Researcher: The surface this nanobody covers on the CRISPR-associated endoribonuclease Cas2 is a patch of strands bearing aromatic and aliphatic side chains, bordered by loops and charged helices.

The target sequence is MYDEHYTRLNQYRSLWILVFFDLPTETRKERKIASEFRKKLLDDGFSMFQFSIYIRFCASRENAEVHTKRIRNSLPEHGKIGVMQITDKQFGMMELFYGKKPVETDKPSQQLELF

The starting binder is EVQLVESGGRLVRTGGSLRLSCAASGLTSNTGSSSWFRQAPGKEREVVADIYSRDGITWHADFVKGRFTISRDNAKNTVYLQMNSLKPEDTAVYYCARQATVGGVVRLHWGQGTQVTVSS

Folding the sequences together gives this model.
């Protein structure tokens, strides 16, 4: 009737880039730099996952490297910035909670597979 | 709920053209990218093209470069794949996928797929 399971993308072909940072924001100049960095991420196709954590789907390893390189070329001078890539399988394994309530993260919507 | 509906797949002759559409509904944010994938019988699903909905930056896989063009109509919340100079090797089910935030959750959403068949 409906497909509650779908095949995750090949674990080595599609990736998500996570960017997480702690930038100084004590001065007006620092706040502007942080705001501009967030805007660059949004303009490059990242979505805010939560405050100071941004995530982007990349359909291929080559695409992920392009976007990771763009981040490396636009890093602010100061602050702590982490960049990592995870597979679509790993992203699908993520547990999300609002307070103590679990949030459903992966509903079957595709007709790619039948039980 | 987020729904993606592909349309436009059909039988066409080699050298022909076809435009696929992917209409989206139920989105709370328009900040993610949209992609076209395809899967031929017995093969793994492969990425065809990608577009970021905000600024329209595009990417196309080498095997379709110059023949396929991804585009979008922001007013209709629809993404297109214009396919020209079609070859039998392009025969596949075509799927759209979109990164979207729904209820604060960022995830990839998929459509049901549309069949494209290219005859010799």
């Amino acid at each position: 009737m409906y497909d509650e399971h779908y095949t995750r993308l090949n674990q080595y072909r599609s990736l998500w880039i996570l960017v997480f940072f702690d930038l100084p924001t004590e001065t007006r100049k620092e706040r502007k730099i942080a705001s501009e960095f967030r805007k660059k991420l949004l303009d490059d196709g990242f979505s805010m996952f939560q405050f100071s954590i941004y995530i982007r789907f990349c359909a291929s390893r080559e695409n992920a490297e392009v976007h990771t390189k763009r981040i490396r070329n636009s890093l602010p001078e100061h602050g702590k910035i982490g960049v990592m890539q995870i597979t679509d399988k790993q992203f699908g394994m993520m547990e999300l909670f609002y307070g103590k309530k679990p949030v459903e993260t992966d509903k079957p919507s595709q007709q790619l597979e039948l039980f | 709920e987020v729904q993606l509906v592909e349309s436009g797949g059909r039988l066409v002759r080699t050298g022909g053209s076809l435009r696929l559409s992917c209409a989206a509904s139920g989105l709370t944010s328009n900040t993610g990218s949209s992609s076209w994938f395809r899967q031929a019988p017995g093969k793994e699903r492969e990425v065809v093209a990608d577009i970021y909905s905000r600024d329209g930056i595009t990417w196309h896989a080498d095997f379709v470069k110059g023949r396929f063009t991804i585009s979008r109509d922001n007013a209709k919340n629809t993404v297109y794949l214009q396919m020209n100079s079609l070859k039998p090797e392009d025969t596949a089910v075509y799927y759209c996928a979109r990164q979207a935030t729904v209820g604060g959750v960022v995830r990839l959403h998929w459509g049901q797929g549309t069949q494209v068949t290219v005859s010799s």

Numbering sequentially along each chain, without an antibody scheme, how do they meet?

Modeller: In the binder's CDR3, Gln99, Val106 and Leu108 cover the target's Trp16, Ser47, Ile55 and Phe57. Asp50 in CDR2 forms a salt bridge with target Arg56, while framework Phe37 and Val47 rest on target Ala59. These structures, and every verdict on whether binding rises, falls or holds, are computed rather than measured.

Researcher: With the starting binder as the incumbent, what does Asp55Gly + His109Tyr do?

Modeller: Predicted affinity is lower. Asp55 in CDR2 only grazes target Asp43, and His109 in CDR3 has no stable partner. The variant cannot be placed reliably, and those sparse contacts do not explain why.

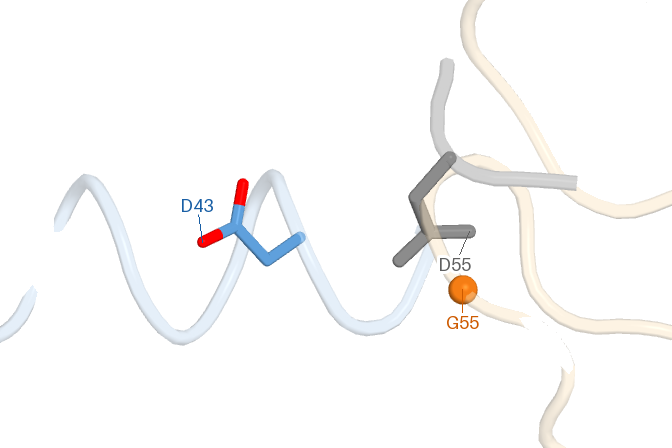
Asp55Gly beside target Asp43, with the old side chain gray, the new one orange and target residues blue. These views use one predicted model apiece and draw its polar contacts as dashes; only those that persist from model to model count as bonds in the text.

Researcher: What about Val105Ile + Arg107Gly, both in CDR3?

Modeller: That is a predicted gain, and it becomes the incumbent. Both positions touch the target only lightly before and after. The binder shifts, however, letting its Tyr52 hydrogen-bond to the backbone of target Asp43 and Asp44, so the benefit may come from repositioning.

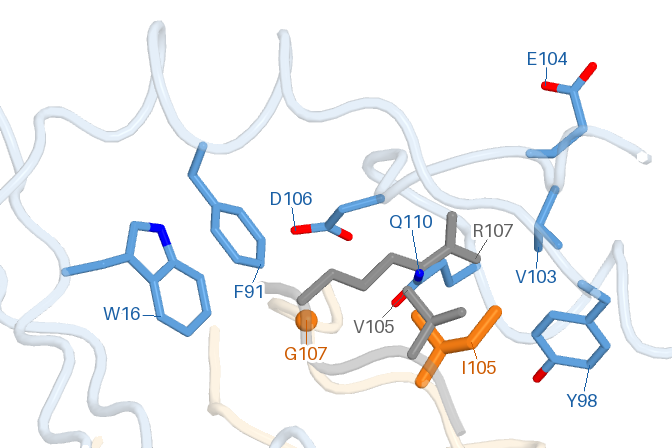
Val105Ile + Arg107Gly near target Trp16, Tyr98, Val103, Glu104 and Asp106.

Researcher: How does Asp55Gly + Gln99Ala + Gly107Arg compare?

Modeller: Predicted affinity is far lower, with no dependable pose. Glycine cannot keep the salt bridge Asp55 now makes with target Arg70, nor alanine the hydrogen bonds from Gln99 to target Ser47 and the strand backbone. The returning arginine may also contribute.

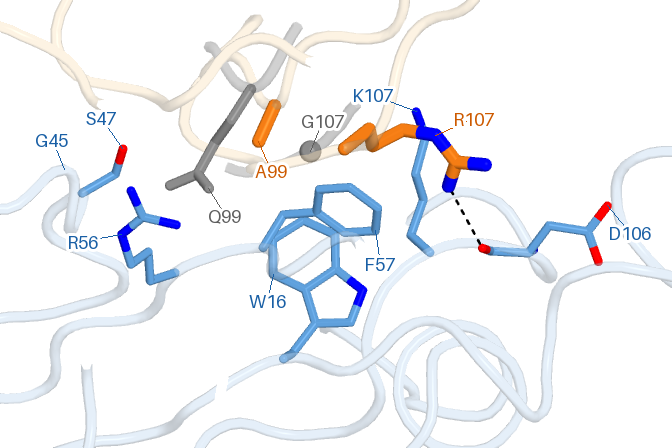
Gln99Ala + Gly107Arg with target Trp16, Ser47, Arg56 and Phe57.

Researcher: And Arg54Asn + Ile57Ser in CDR2?

Modeller: The pair is predicted to be helpful and is carried forward. Arg54 gives up a salt bridge to target Asp43, Ile57 loses a glancing contact with target Arg70, and neither replacement finds a steady partner. The gain may be indirect: in the shifted pose, binder Thr31 bonds to the backbone of target Leu42, and binder Tyr52 moves onto target Asn63 and Val66.

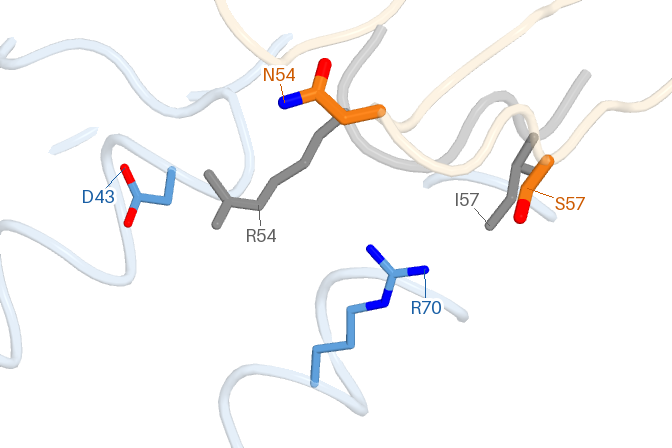
Arg54Asn + Ile57Ser beside target Asp43 and Arg70.

Researcher: What happens with Asn30Asp + Tyr52Ala + Asn54Arg?

Modeller: Predicted affinity is higher, making this the incumbent. Tyr52 lies against target Asn63, Val66 and His67, whereas Ala52 settles on target Asp44 as the pose moves. The restored Arg54 lies along target Leu42 and pairs with Asp43. Position 30 in CDR1 stays unengaged. Removing the ring plausibly lets CDR2 fit against the acidic helix, though no edit is isolated.

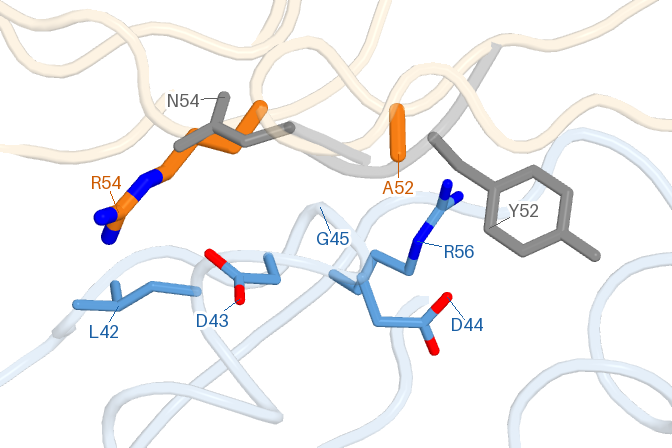
Tyr52Ala + Asn54Arg near target Leu42, Asp43 and Asp44, with the old binder laid onto the new pose.

Researcher: How about Gly32Asn + Asp55Gly + Gln99Ser?

Modeller: A large predicted loss. Asn32 in CDR1 gains contact with target Ser47, but Gly55 loses the backbone hydrogen bond Asp55 makes with target Asp43. The short Ser99 gives up glutamine's hydrogen bonds and merely brushes target Trp16 and Phe57. The binder shifts, and the causes cannot be separated here.

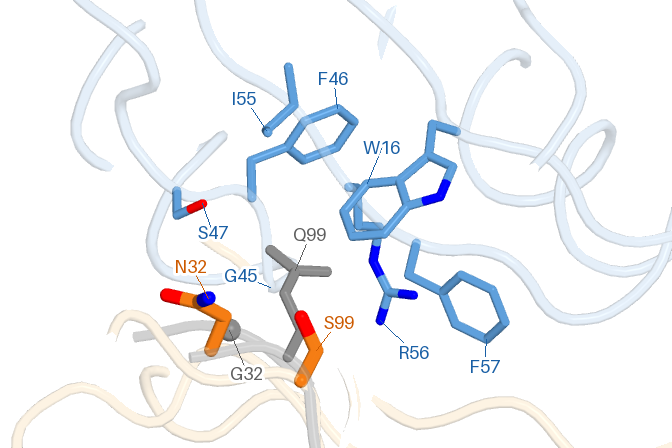
Gln99Ser + Gly32Asn with target Trp16, Gly45, Ser47 and Phe57.

Researcher: What does Ser33Asn + Asp50Gly + Val106Leu give?

Modeller: Much lower predicted affinity. Gly50 has no charge to pair with target Arg56, and Leu106 trades target Trp16 for Phe49 in a shifted pose. Position 33 in CDR1 keeps the same faint contacts. The missing salt bridge and altered hydrophobic fit are both plausible causes.

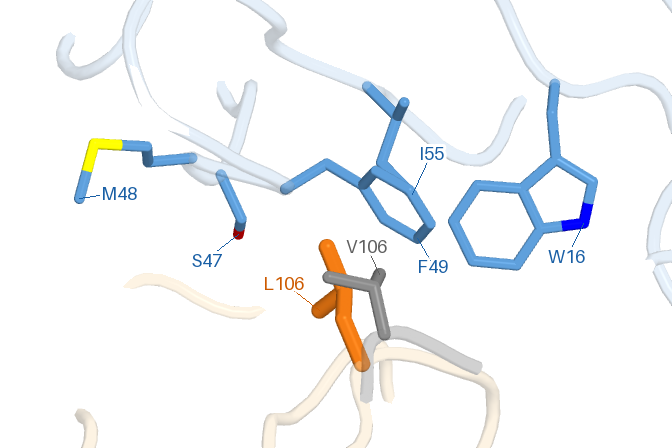
Val106Leu among target Trp16, Ser47, Phe49 and Ile55.

Researcher: And Asp55Ser + Gln99Ser?

Modeller: This brings a predicted gain and takes over as incumbent. Ser55 hydrogen-bonds to the backbone of target Asp43 without holding a negative charge beside target Asp44, as Asp55 does. Ser99 only skims target Ser47, so glutamine's hydrogen-bond network is dispensable here. Relief of charge repulsion may outweigh its loss.

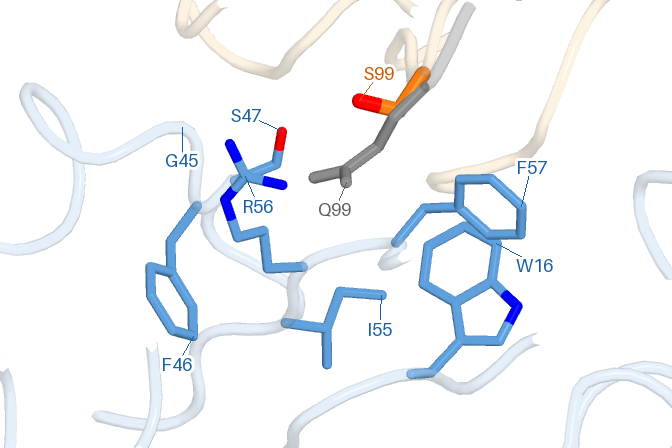
Gln99Ser with target Trp16, Ser47, Ile55, Arg56 and Phe57.

Researcher: What follows from Asp50Phe + Arg54Ser?

Modeller: It is predicted to be very harmful, and no reliable pose emerges. The edits remove the binder's charged partners for target Arg56 and Asp43. Neither phenylalanine nor serine can form a salt bridge, which probably matters on this charged surface.

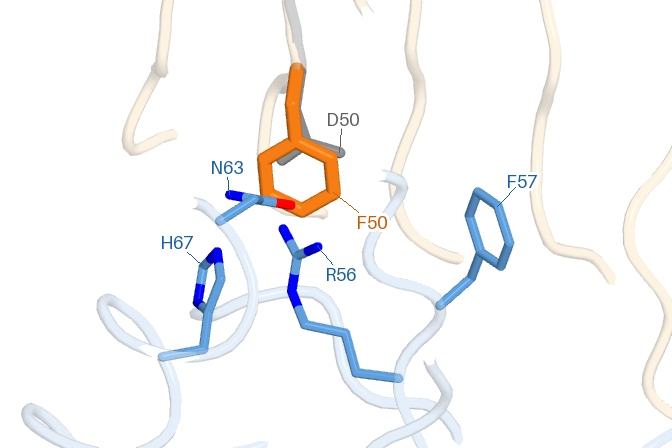
Asp50Phe near target Arg56, Phe57, Asn63 and His67, with the variant laid onto the earlier pose.

Researcher: How does Val106Tyr + Leu108Met fare?

Modeller: Predicted affinity is far lower. In the incumbent, Val106 nestles among target Trp16, Ser47 and Ile55, and Leu108 leans on target Phe57. Tyrosine may be too bulky for valine's place, but the variant's placement is too uncertain to show it.

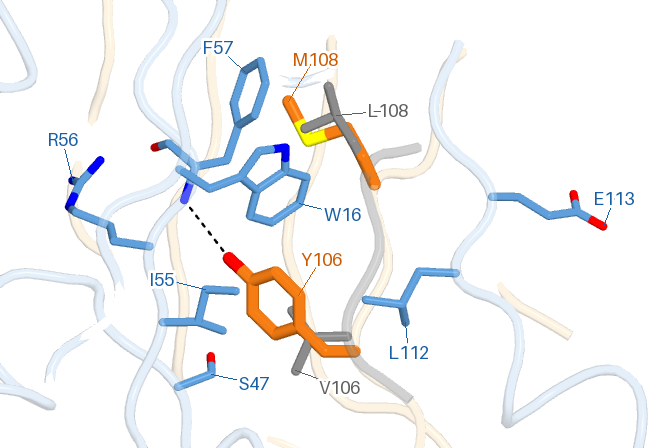
Val106Tyr + Leu108Met with target Trp16, Ser47, Ile55 and Phe57.

Researcher: What about Arg54Asn + His109Asn?

Modeller: The predicted loss is large. Asn54 keeps a hydrogen bond to target Asp43 but lacks arginine's salt bridge and its contact with target Leu42. Position 109 remains unengaged, while binder Ile105 leaves target Leu96. Since Arg54Asn is also part of an earlier predicted gain, either its effect depends on its neighbours or His109Asn carries a hidden cost.

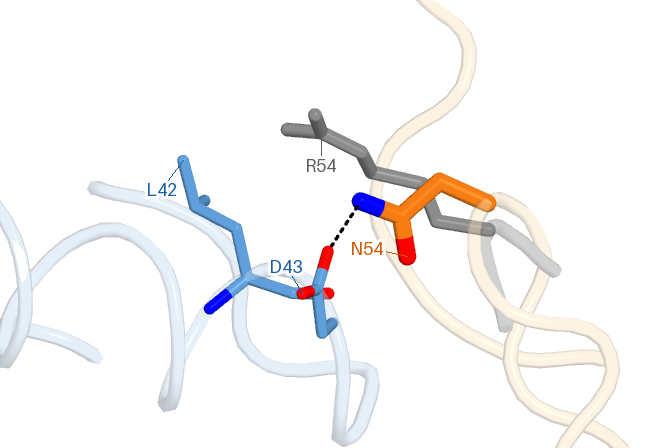
Arg54Asn beside target Leu42 and Asp43.

Researcher: And Ala52Tyr + Ser55Asp + Ile105Val?

Modeller: These reversions are predicted to be very harmful together, leaving no trustworthy pose. Ala52 and Ser55 sit against target Asp44 and Asp43, where a ring might now crowd and an acid repel. Valine also shortens the side chain that reaches target Leu96 and Val103.

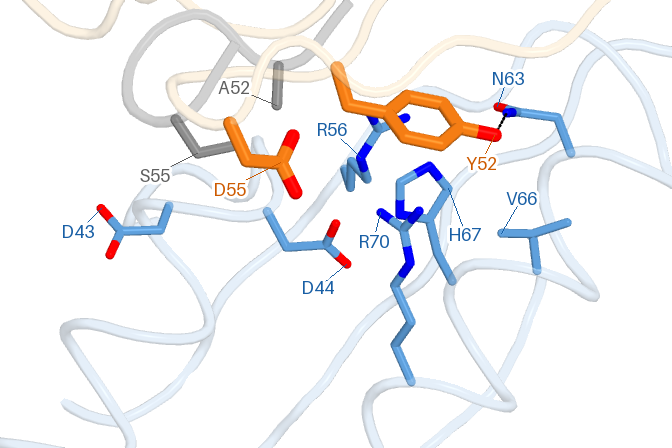
Ala52Tyr + Ser55Asp with target Asp43, Asp44, His67 and Arg70.

Researcher: What does Gly32Leu + Gly107Arg + Leu108Phe do?

Modeller: Predicted affinity is much lower, and the complex is unresolved. Gly32 lies lightly against target Gly45, Phe46 and Ser47, Gly107 near target Trp16 and Asp106, and Leu108 on target Phe57. Every edit adds bulk, so crowding is a reasonable guess.

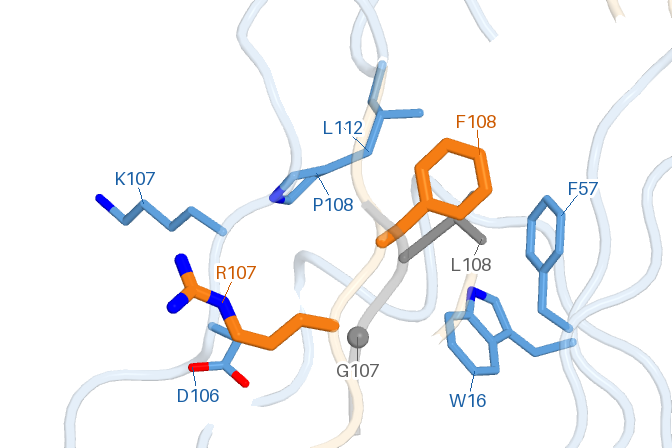
Leu108Phe + Gly107Arg near target Trp16, Phe57 and Asp106.

Researcher: How about Ser35Tyr + Val106Phe + Gly107Trp?

Modeller: A large predicted loss. Tyr35 in CDR1 turns a faint contact with target Phe57 into packing and a backbone hydrogen bond. Phe106 adds target Met48 and Phe49 to valine's partners, while Trp107 only grazes the loop around target Asp106. The pose shifts, and the richer contacts do not explain the result.

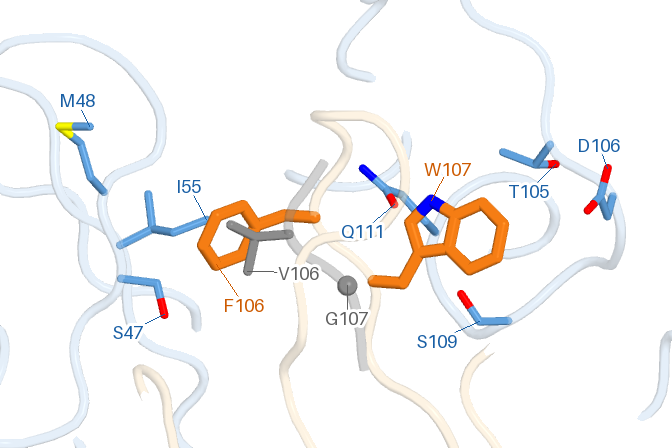
Val106Phe + Gly107Trp with target Ser47, Met48, Ile55 and Asp106.

Researcher: What comes of Asp50Ile + Ala52Lys?

Modeller: Far lower predicted affinity, without a credible pose. Lysine might seem suited to target Asp44, which Ala52 touches, but it needs much more room. Isoleucine meanwhile cannot pair with target Arg56 as Asp50 does. Either edit could be responsible.

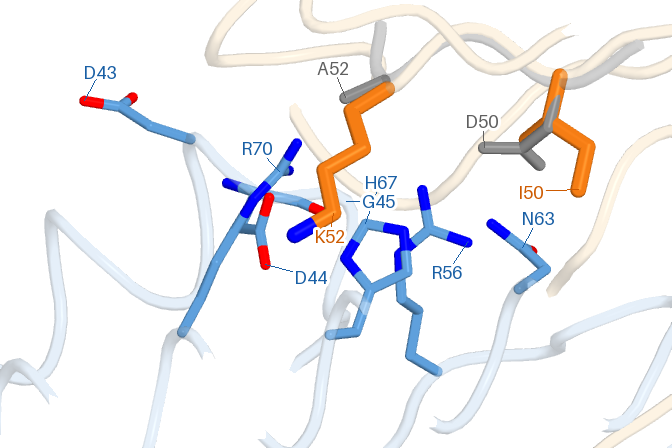
Ala52Lys + Asp50Ile near target Asp43, Asp44 and Arg56, with the variant laid onto the earlier pose.

Researcher: And Ser33Arg + Val106Ala?

Modeller: The pair is predicted to be very harmful, and its placement is uncertain. Ser33 sits close to target Arg56, where another arginine could crowd or repel. Alanine probably covers less of target Trp16 and Ile55 than valine does.

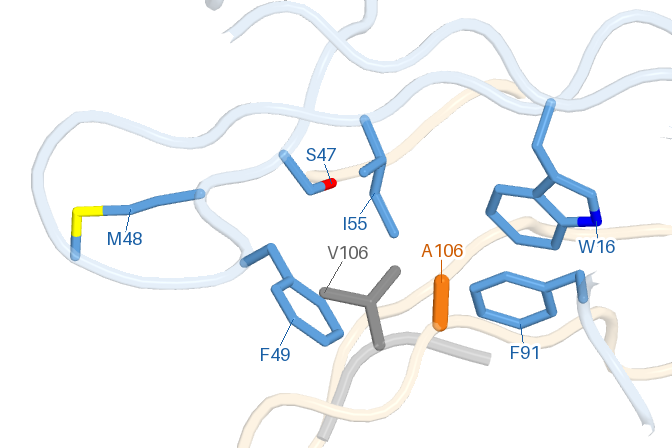
Val106Ala among target Trp16, Ser47 and Ile55, with the variant laid onto the earlier pose.

Researcher: How does Gly32Tyr + Ser33Thr + Ser55Asn compare?

Modeller: Predicted affinity is much lower. Tyr32 loses glycine's light contacts, and binder Val106 slips off target Ser47. Yet Thr33 gains a hydrogen bond to the backbone of target Gly45, and Asn55 keeps serine's interactions with target Asp43. The contacts explain little, though CDR1 may need glycine's flexibility.

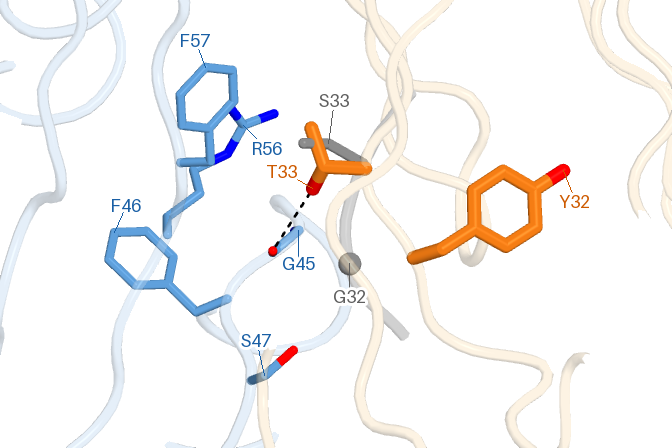
Ser33Thr + Gly32Tyr with target Gly45, Phe46, Ser47 and Arg56.

Researcher: What about Ser55Tyr + Ser57Asp?

Modeller: That is a predicted loss. Tyr55 still touches target Asp43 but drops the hydrogen bond to its backbone. Asp57 turns serine's hydrogen bond with target Arg70 into a salt bridge, but also brings negative charge near target Asp44, which may offset the attraction.

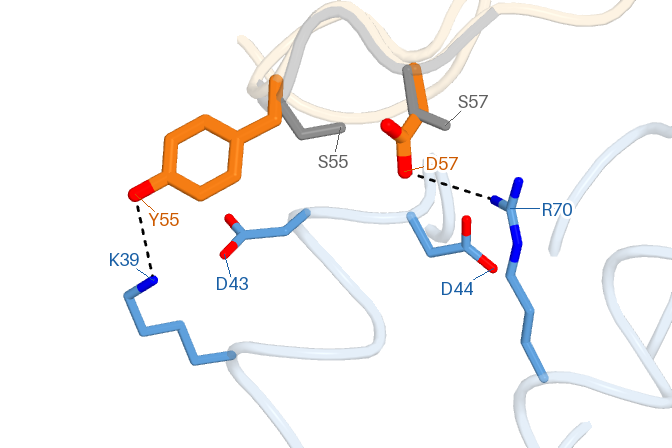
Ser55Tyr + Ser57Asp beside target Asp43, Asp44 and Arg70.

Researcher: And Asp50Trp + Ile105Arg?

Modeller: Predicted affinity is far lower, with no settled pose. Tryptophan replaces the acid that pairs with target Arg56, and arginine puts a charge where isoleucine meets the nonpolar target residues Leu96 and Val103. Both look like chemical mismatches.

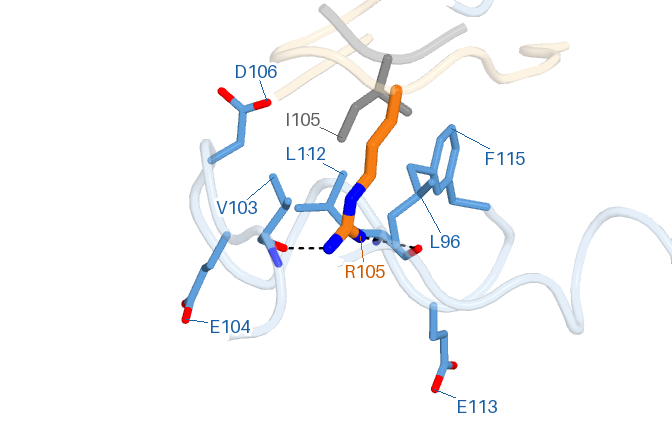
Ile105Arg near target Leu96, Val103, Glu104 and Asp106.

Researcher: Which design is best overall?

Modeller: The incumbent established by Asp55Ser + Gln99Ser. Relative to the start it carries Asn30Asp + Tyr52Ala + Asp55Ser + Ile57Ser + Gln99Ser + Val105Ile + Arg107Gly. Its predicted affinity is far higher, and its interface is confidently modelled.

Its sequence is EVQLVESGGRLVRTGGSLRLSCAASGLTSDTGSSSWFRQAPGKEREVVADIASRSGSTWHADFVKGRFTISRDNAKNTVYLQMNSLKPEDTAVYYCARSATVGGIVGLHWGQGTQVTVSS

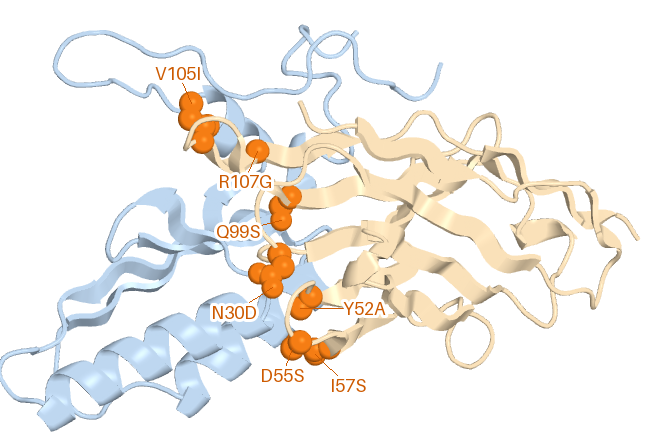
The whole final complex, with the target pale blue, the binder pale orange and side chains that differ from the start as orange spheres.

Researcher: What does this target want from a binder?

Modeller: Because the edits come in groups, preferences at single positions are inferences. In CDR2, the predictions favor an acid at 50 for target Arg56, a small residue at 52 against target Asp44 and, in this setting, arginine at 54 for target Leu42 and Asp43. Small, neutral hydrogen-bonding side chains suit 55 and 57, where serines engage target Asp43 and Arg70.

In CDR3, they favor moderately sized aliphatic residues: Ile105 on target Leu96 and Val103, Val106 on target Trp16 and Ile55, and Leu108 on target Phe57, with glycine at 107. Serine suffices at 99. Around these, binder Phe37 and Val47 cover target Ala59, binder Thr31 and Trp59 meet target Leu42 and Asn63 respectively, and binder Glu44 pairs with target Arg13.

The predictions argue against replacing the binder's Asp50 or Val106, enlarging its Gly32, Ser33 or Gly107, putting glycine at 55, or placing acids beside target Asp44. They favor a compact, charge-matched fit over bulk that merely adds contacts.